The target is the bacillithiol system redox-active protein YtxJ from Candidatus Nomurabacteria, or possibly one domain of it.

Target sequence: MKNFLKPTTLLEIIEHSVKEPVLVFKHSLTCPISAGAYIRMNHGIEKKLIKYPVYIVVVQEKRELSNEIEQILNITHESPQIILIKNKQAIYDASHSDIQVNNIPLK

Starting nanobody, numbered sequentially along the chain: QVQLQESGGGLVQPGGSLRLSCAASGSISSVSSMGWYRQAPGKQREPVAISAFNGSLDYAEPVKGRFTISRDNAQNKVYLQMNSLKPEDTAVYYCWLFDYERLSESWGQGTQVTVSS

All structures and outcomes here are computed predictions, and none has been tested in an experiment.

Problem: What does I50Q+L103V, in the nanobody's CDR2 and CDR3, do to the starting design?

Solution: The pair is predicted to strengthen binding and becomes the best design so far. Gln50 rests against the target's Thr30, as isoleucine did. Val103 keeps leucine's contacts with Tyr38 and Asn42 on the target's helix and adds Ile39. The shorter, branched side chain may fit that surface better, though either replacement could be responsible.

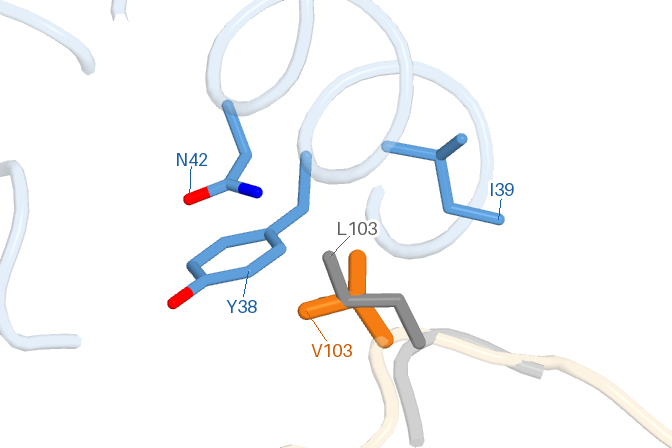
L103V beside the target's Tyr38, Ile39 and Asn42, with the old side chain gray, the new one orange and target residues blue. The close-ups each come from a single predicted structure, whose polar contacts are dashed; the text counts only contacts that most of the models share.

Problem: Building on that, how does F53V in CDR2 fare?

Solution: Predicted binding is stronger, and Val53 is carried forward. Phenylalanine touched the target's Met1 and Leu29, while valine touches only Leu29. The binder's Asn54 gains a hydrogen bond to the target's Glu61, and its Asp58 stops packing against Thr30. Removing the ring may let the loop settle more favorably.

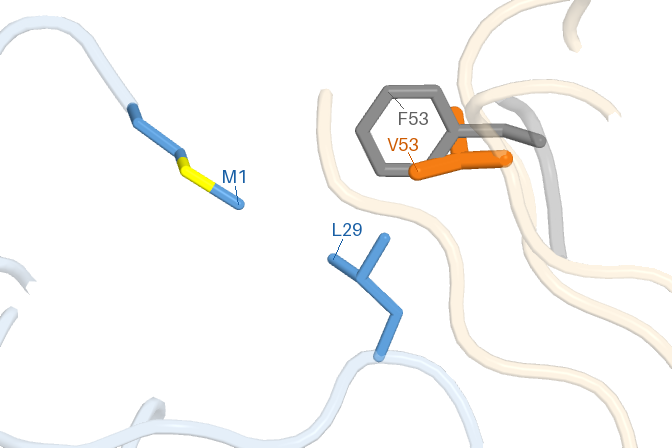
F53V with the target's Met1 and Leu29.

Problem: What follows from S56I+W96F, in CDR2 and CDR3?

Solution: Predicted binding is much weaker, so the step is dropped. Ile56 lies against the target's Gln60, which serine only grazed. Phe96 still meets Pro32 but loses tryptophan's contact with Thr30. The smaller ring may cover too little, although its effect cannot be separated from that of Ile56.

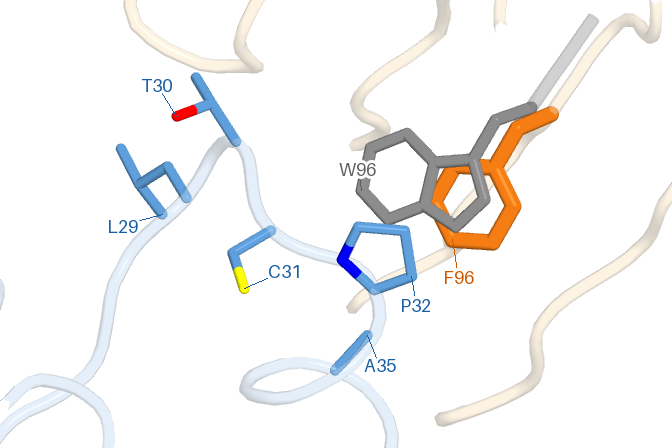
W96F with the target's Leu29, Thr30, Cys31, Pro32 and Ala35.

Problem: How does the design respond to W96G+Y100W, both in CDR3?

Solution: This is predicted to diminish binding sharply and is discarded. The variant has no reliable pose, so only the old contacts are known. Glycine removes the ring that covered the target's Thr30 and Pro32. Tryptophan displaces a tyrosine that nestled among Met1, His27, Leu29 and Tyr38 and hydrogen-bonded to His27.

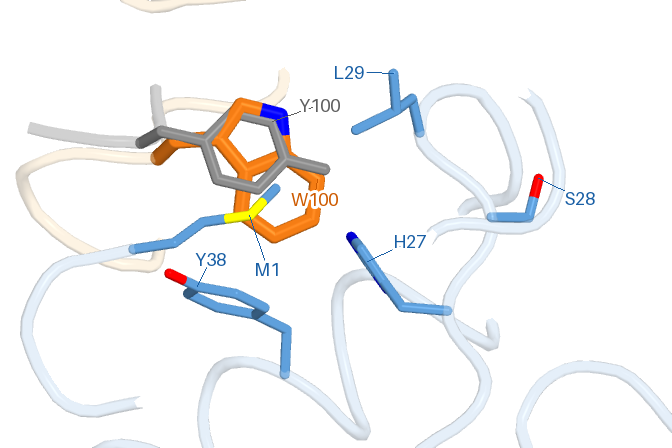
Y100W laid onto the earlier design's pose, with the target's Met1, His27, Leu29 and Tyr38.

Problem: What about S33Y+N54Y, which puts tyrosines in CDR1 and CDR2?

Solution: Predicted binding is far weaker, and neither is kept. Ser33 hydrogen-bonded to the backbone of the target's Leu29, and Asn54 to Glu61. Bulky rings may crowd these small polar sites, but the variant cannot be placed with enough certainty to tell.

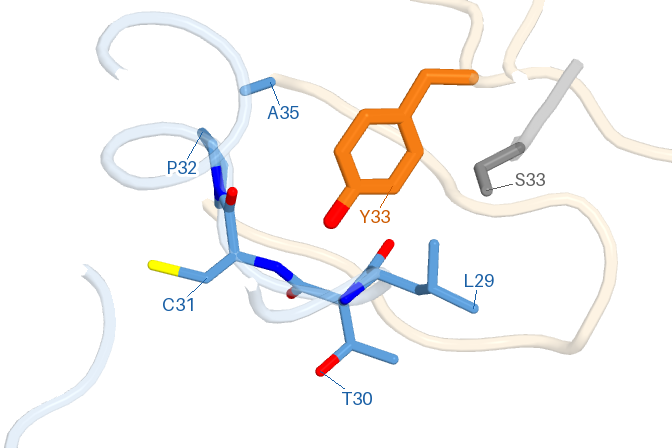
S33Y with the target's Leu29, Thr30, Cys31, Pro32 and Ala35.

Problem: What does Y100W do on its own?

Solution: It is predicted to weaken binding greatly and is set aside. Again there is no dependable pose, so this replacement alone is enough to unsettle the modelled complex. Tryptophan is larger than tyrosine and lacks its hydroxyl, so it probably cannot reproduce the bond to the target's His27.

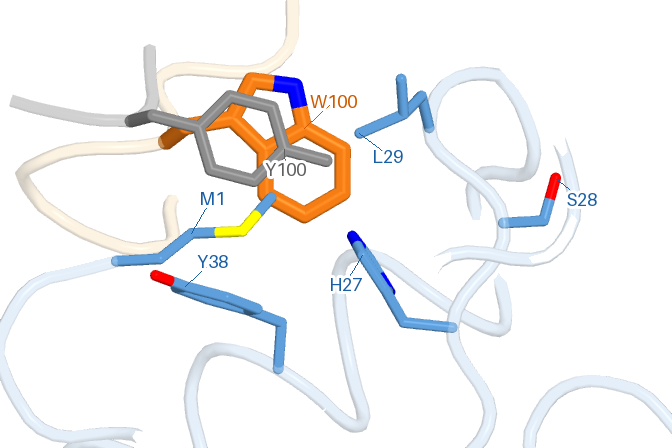
Y100W overlaid on the earlier design's pose, near the target's Met1, His27, Leu29 and Tyr38.

Problem: Where does V53F+N54I take CDR2?

Solution: Predicted binding is weaker, so Val53 and Asn54 stay. Phe53 touches the target's Leu29, as valine did. Ile54 spreads across Leu29, Gln60 and Glu61 but cannot make asparagine's hydrogen bond to Glu61, and the binder's Asp58 packs against Thr30 again. The result agrees with the earlier preference for valine, though the lost bond may also count.

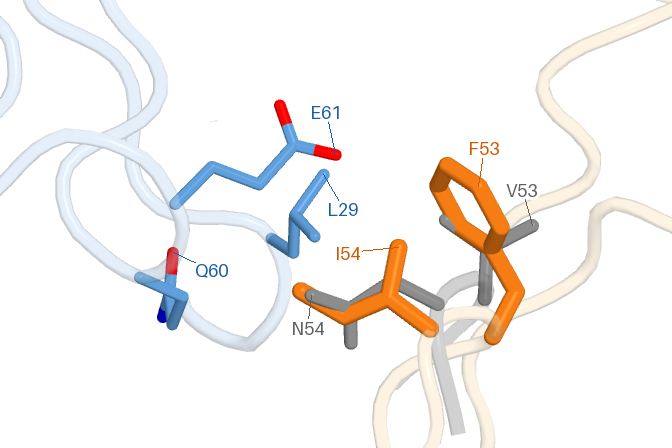
V53F+N54I with the target's Leu29, Gln60 and Glu61.

Problem: In the same loop, what is the effect of N54W+D58S?

Solution: The pair is predicted to diminish binding substantially and is rejected. Trp54 still touches the target's Leu29 and Glu61, but without the hydrogen bond to Glu61. Ser58 hardly reaches Thr30, to which aspartate was hydrogen-bonded. These lost bonds may contribute, as may tryptophan's bulk.

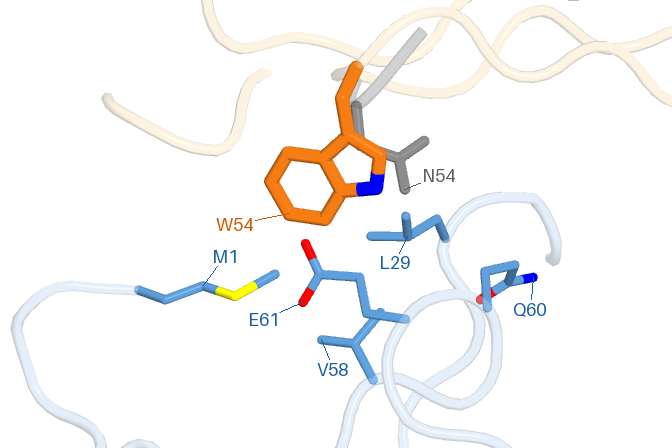
N54W with the target's Met1, Leu29, Val58, Gln60 and Glu61.

Problem: How does S33G+S104L, in CDR1 and CDR3, compare with the best design so far?

Solution: It is predicted to weaken binding and is not adopted. Glycine gives up serine's hydrogen bond to the backbone of the target's Leu29, and the bond from the binder's Asp58 to Thr30 also disappears. Neither serine nor leucine at 104 holds a lasting contact, which makes the missing Ser33 hydroxyl the likelier cause.

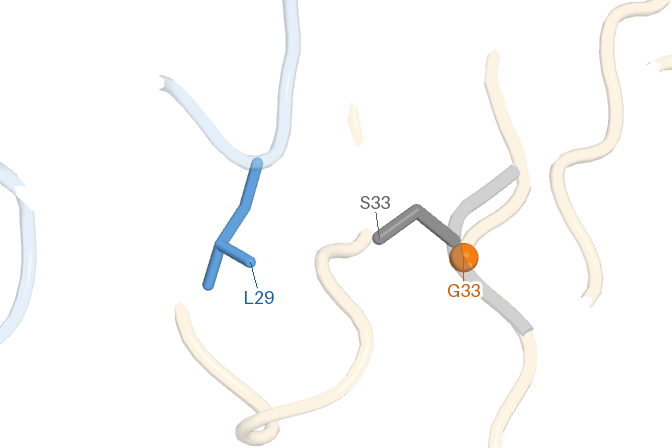
S33G beside the target's Leu29.

Problem: What comes of S33L+F98Y, again in CDR1 and CDR3?

Solution: Predicted binding is much weaker, and the design is left as it was. No trustworthy pose emerges. Leucine's side chain cannot replace serine's bond to the target's Leu29, while tyrosine adds a hydroxyl to a ring that lay against Ala35, Tyr38 and Ile39. Either could be the problem.

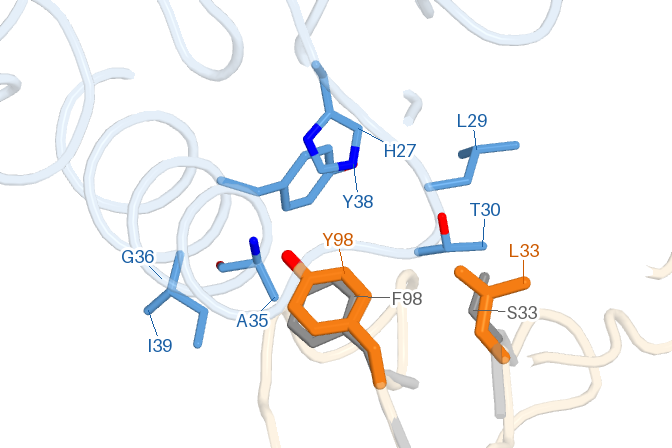
S33L+F98Y laid onto the earlier design's pose, with target residues including Leu29, Ala35, Tyr38 and Ile39.

Problem: What happens with F98N alone?

Solution: It is predicted to diminish binding severely, so Phe98 remains. The variant's position on the target is uncertain. A small polar amide is presumably a poor substitute for a nonpolar ring on the largely hydrophobic patch formed by the target's Ala35, Tyr38 and Ile39.

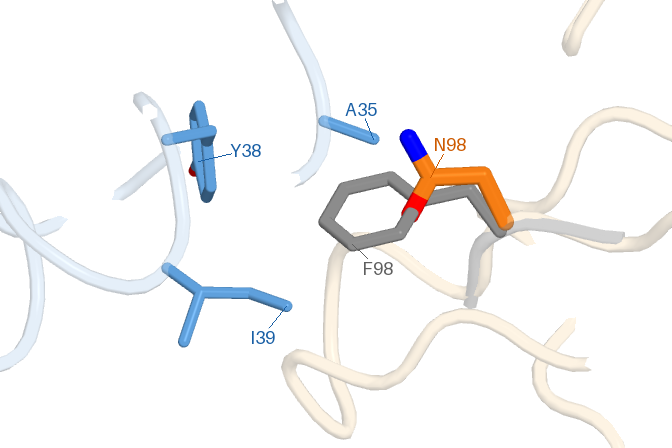
F98N overlaid on the earlier design's pose, with the target's Ala35, Tyr38 and Ile39.

Problem: How does Q50M+E105Q, in CDR2 and CDR3, turn out?

Solution: It is predicted to boost binding and becomes the best design so far. Met50 keeps glutamine's contact with the target's Thr30. Glu105 only brushed Pro32, Ala35 and Ile39, whereas Gln105 hydrogen-bonds to the backbone of Pro32. An amide can donate to a carbonyl as a charged carboxylate cannot, which may explain the gain, though Met50 could share the credit. The binder's Asp58 loses its bond to Thr30, so that bond appears dispensable.

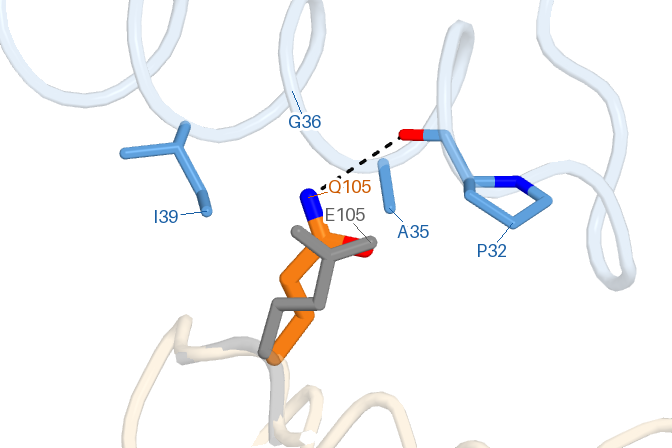
E105Q with the target's Pro32, Ala35, Gly36 and Ile39.

Problem: From this design, what does Y100K do?

Solution: Predicted binding is far weaker, and tyrosine is retained. Lysine touches the target's Met1 and Tyr38 and makes a backbone hydrogen bond with Tyr38, but it loses His27 and Leu29. The binder's Phe98 trades Ile39 for His27, Gln105 picks up Ala35, and Asn54 lets go of Glu61. A flexible, charged chain seems unable to hold the interface as tyrosine does.

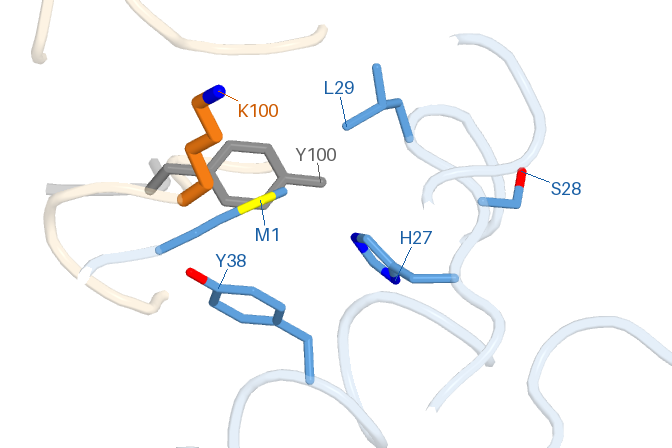
Y100K with the target's Met1, His27, Leu29 and Tyr38.

Problem: What is the result of W96I+Q105F in CDR3?

Solution: The step is predicted to weaken binding considerably and is abandoned. Tryptophan spanned the target's Thr30, Cys31 and Pro32, but isoleucine just skims Pro32. Phe105 lies on Pro32 and Ala35 without glutamine's hydrogen bond. The binder's Trp107 also leaves Pro32, and Asn54 loses its bond to Glu61. Asp58 regains contact with Thr30, apparently too little to compensate.

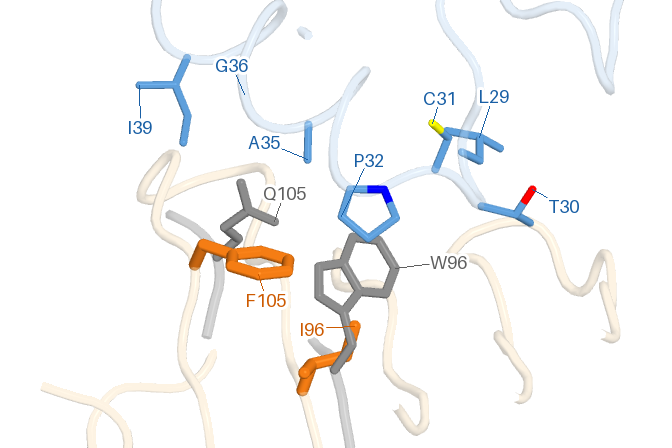
W96I+Q105F with target residues including Thr30, Cys31, Pro32 and Ala35.

Problem: What about Y100F, which removes just a hydroxyl?

Solution: Predicted binding is much weaker, so Tyr100 stays. Phenylalanine keeps the contacts with the target's Met1, Leu29 and Tyr38, but neither touches nor hydrogen-bonds to His27. Together with the tryptophan and lysine results, this suggests that the site needs a hydroxyl held in exactly tyrosine's position.

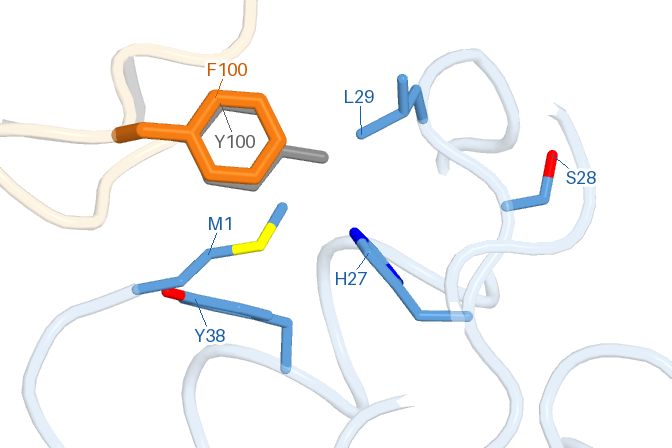
Y100F with the target's Met1, His27, Leu29 and Tyr38.

Problem: How does S33N+Q105L, in CDR1 and CDR3, fare?

Solution: It is predicted to diminish binding greatly and is not kept. Asn33 preserves the hydrogen bond to the target's Leu29 backbone and adds packing there. Leu105 touches Pro32 and Ala35 but forfeits glutamine's bond, and the binder's Trp96 slips off Cys31. The lost bond is a plausible cause, though the larger Asn33 may also disturb the fit.

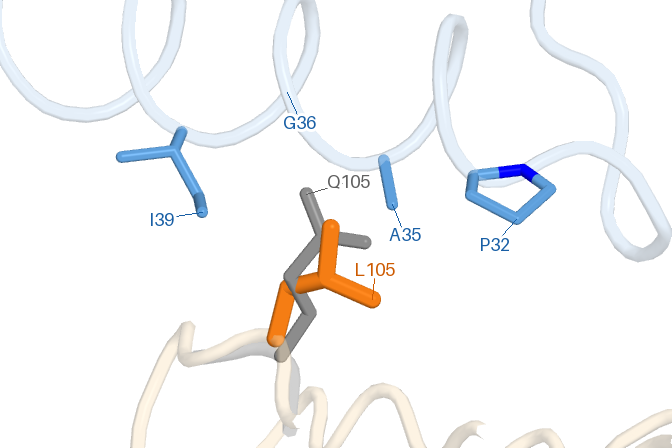
Q105L with the target's Pro32, Ala35, Gly36 and Ile39.

The best design overall carries I50M+F53V+L103V+E105Q. Its modelled interface is confident, and its predicted binding is much stronger than the starting design's.

Final sequence: QVQLQESGGGLVQPGGSLRLSCAASGSISSVSSMGWYRQAPGKQREPVAMSAVNGSLDYAEPVKGRFTISRDNAQNKVYLQMNSLKPEDTAVYYCWLFDYERVSQSWGQGTQVTVSS

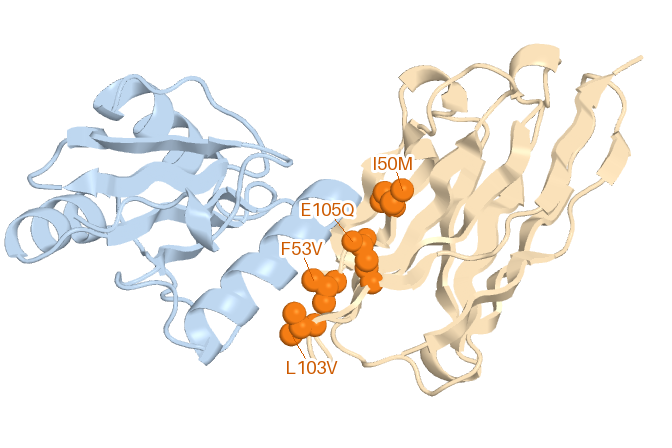
The final complex, with the target pale blue, the binder pale orange and the side chains that differ from the start as orange spheres.

For this target, the predictions favor hydrophobic packing secured by a few well-placed hydrogen bonds. The clearest needs are the binder's Tyr100, bonded to the target's His27, and a nonpolar ring at 98 against Ala35, Tyr38 and Ile39. Compact valine suits position 53, beside Leu29.

Evidence from paired replacements supports Val103 on the target's helix, Met50 against Thr30, and a broad Trp96 over Thr30 to Pro32, with the framework's Tyr37 and Trp107 also meeting Pro32. It likewise favors modest polar side chains: Ser33 for the target's Leu29 backbone, Asn54 for Glu61 and Gln105 for the Pro32 backbone. The predictions argue against replacing Tyr100, shrinking the rings at 96 or 98, adding bulk at 33 or 53, and trading the hydrogen bonds at 54 or 105 for extra hydrophobic contact.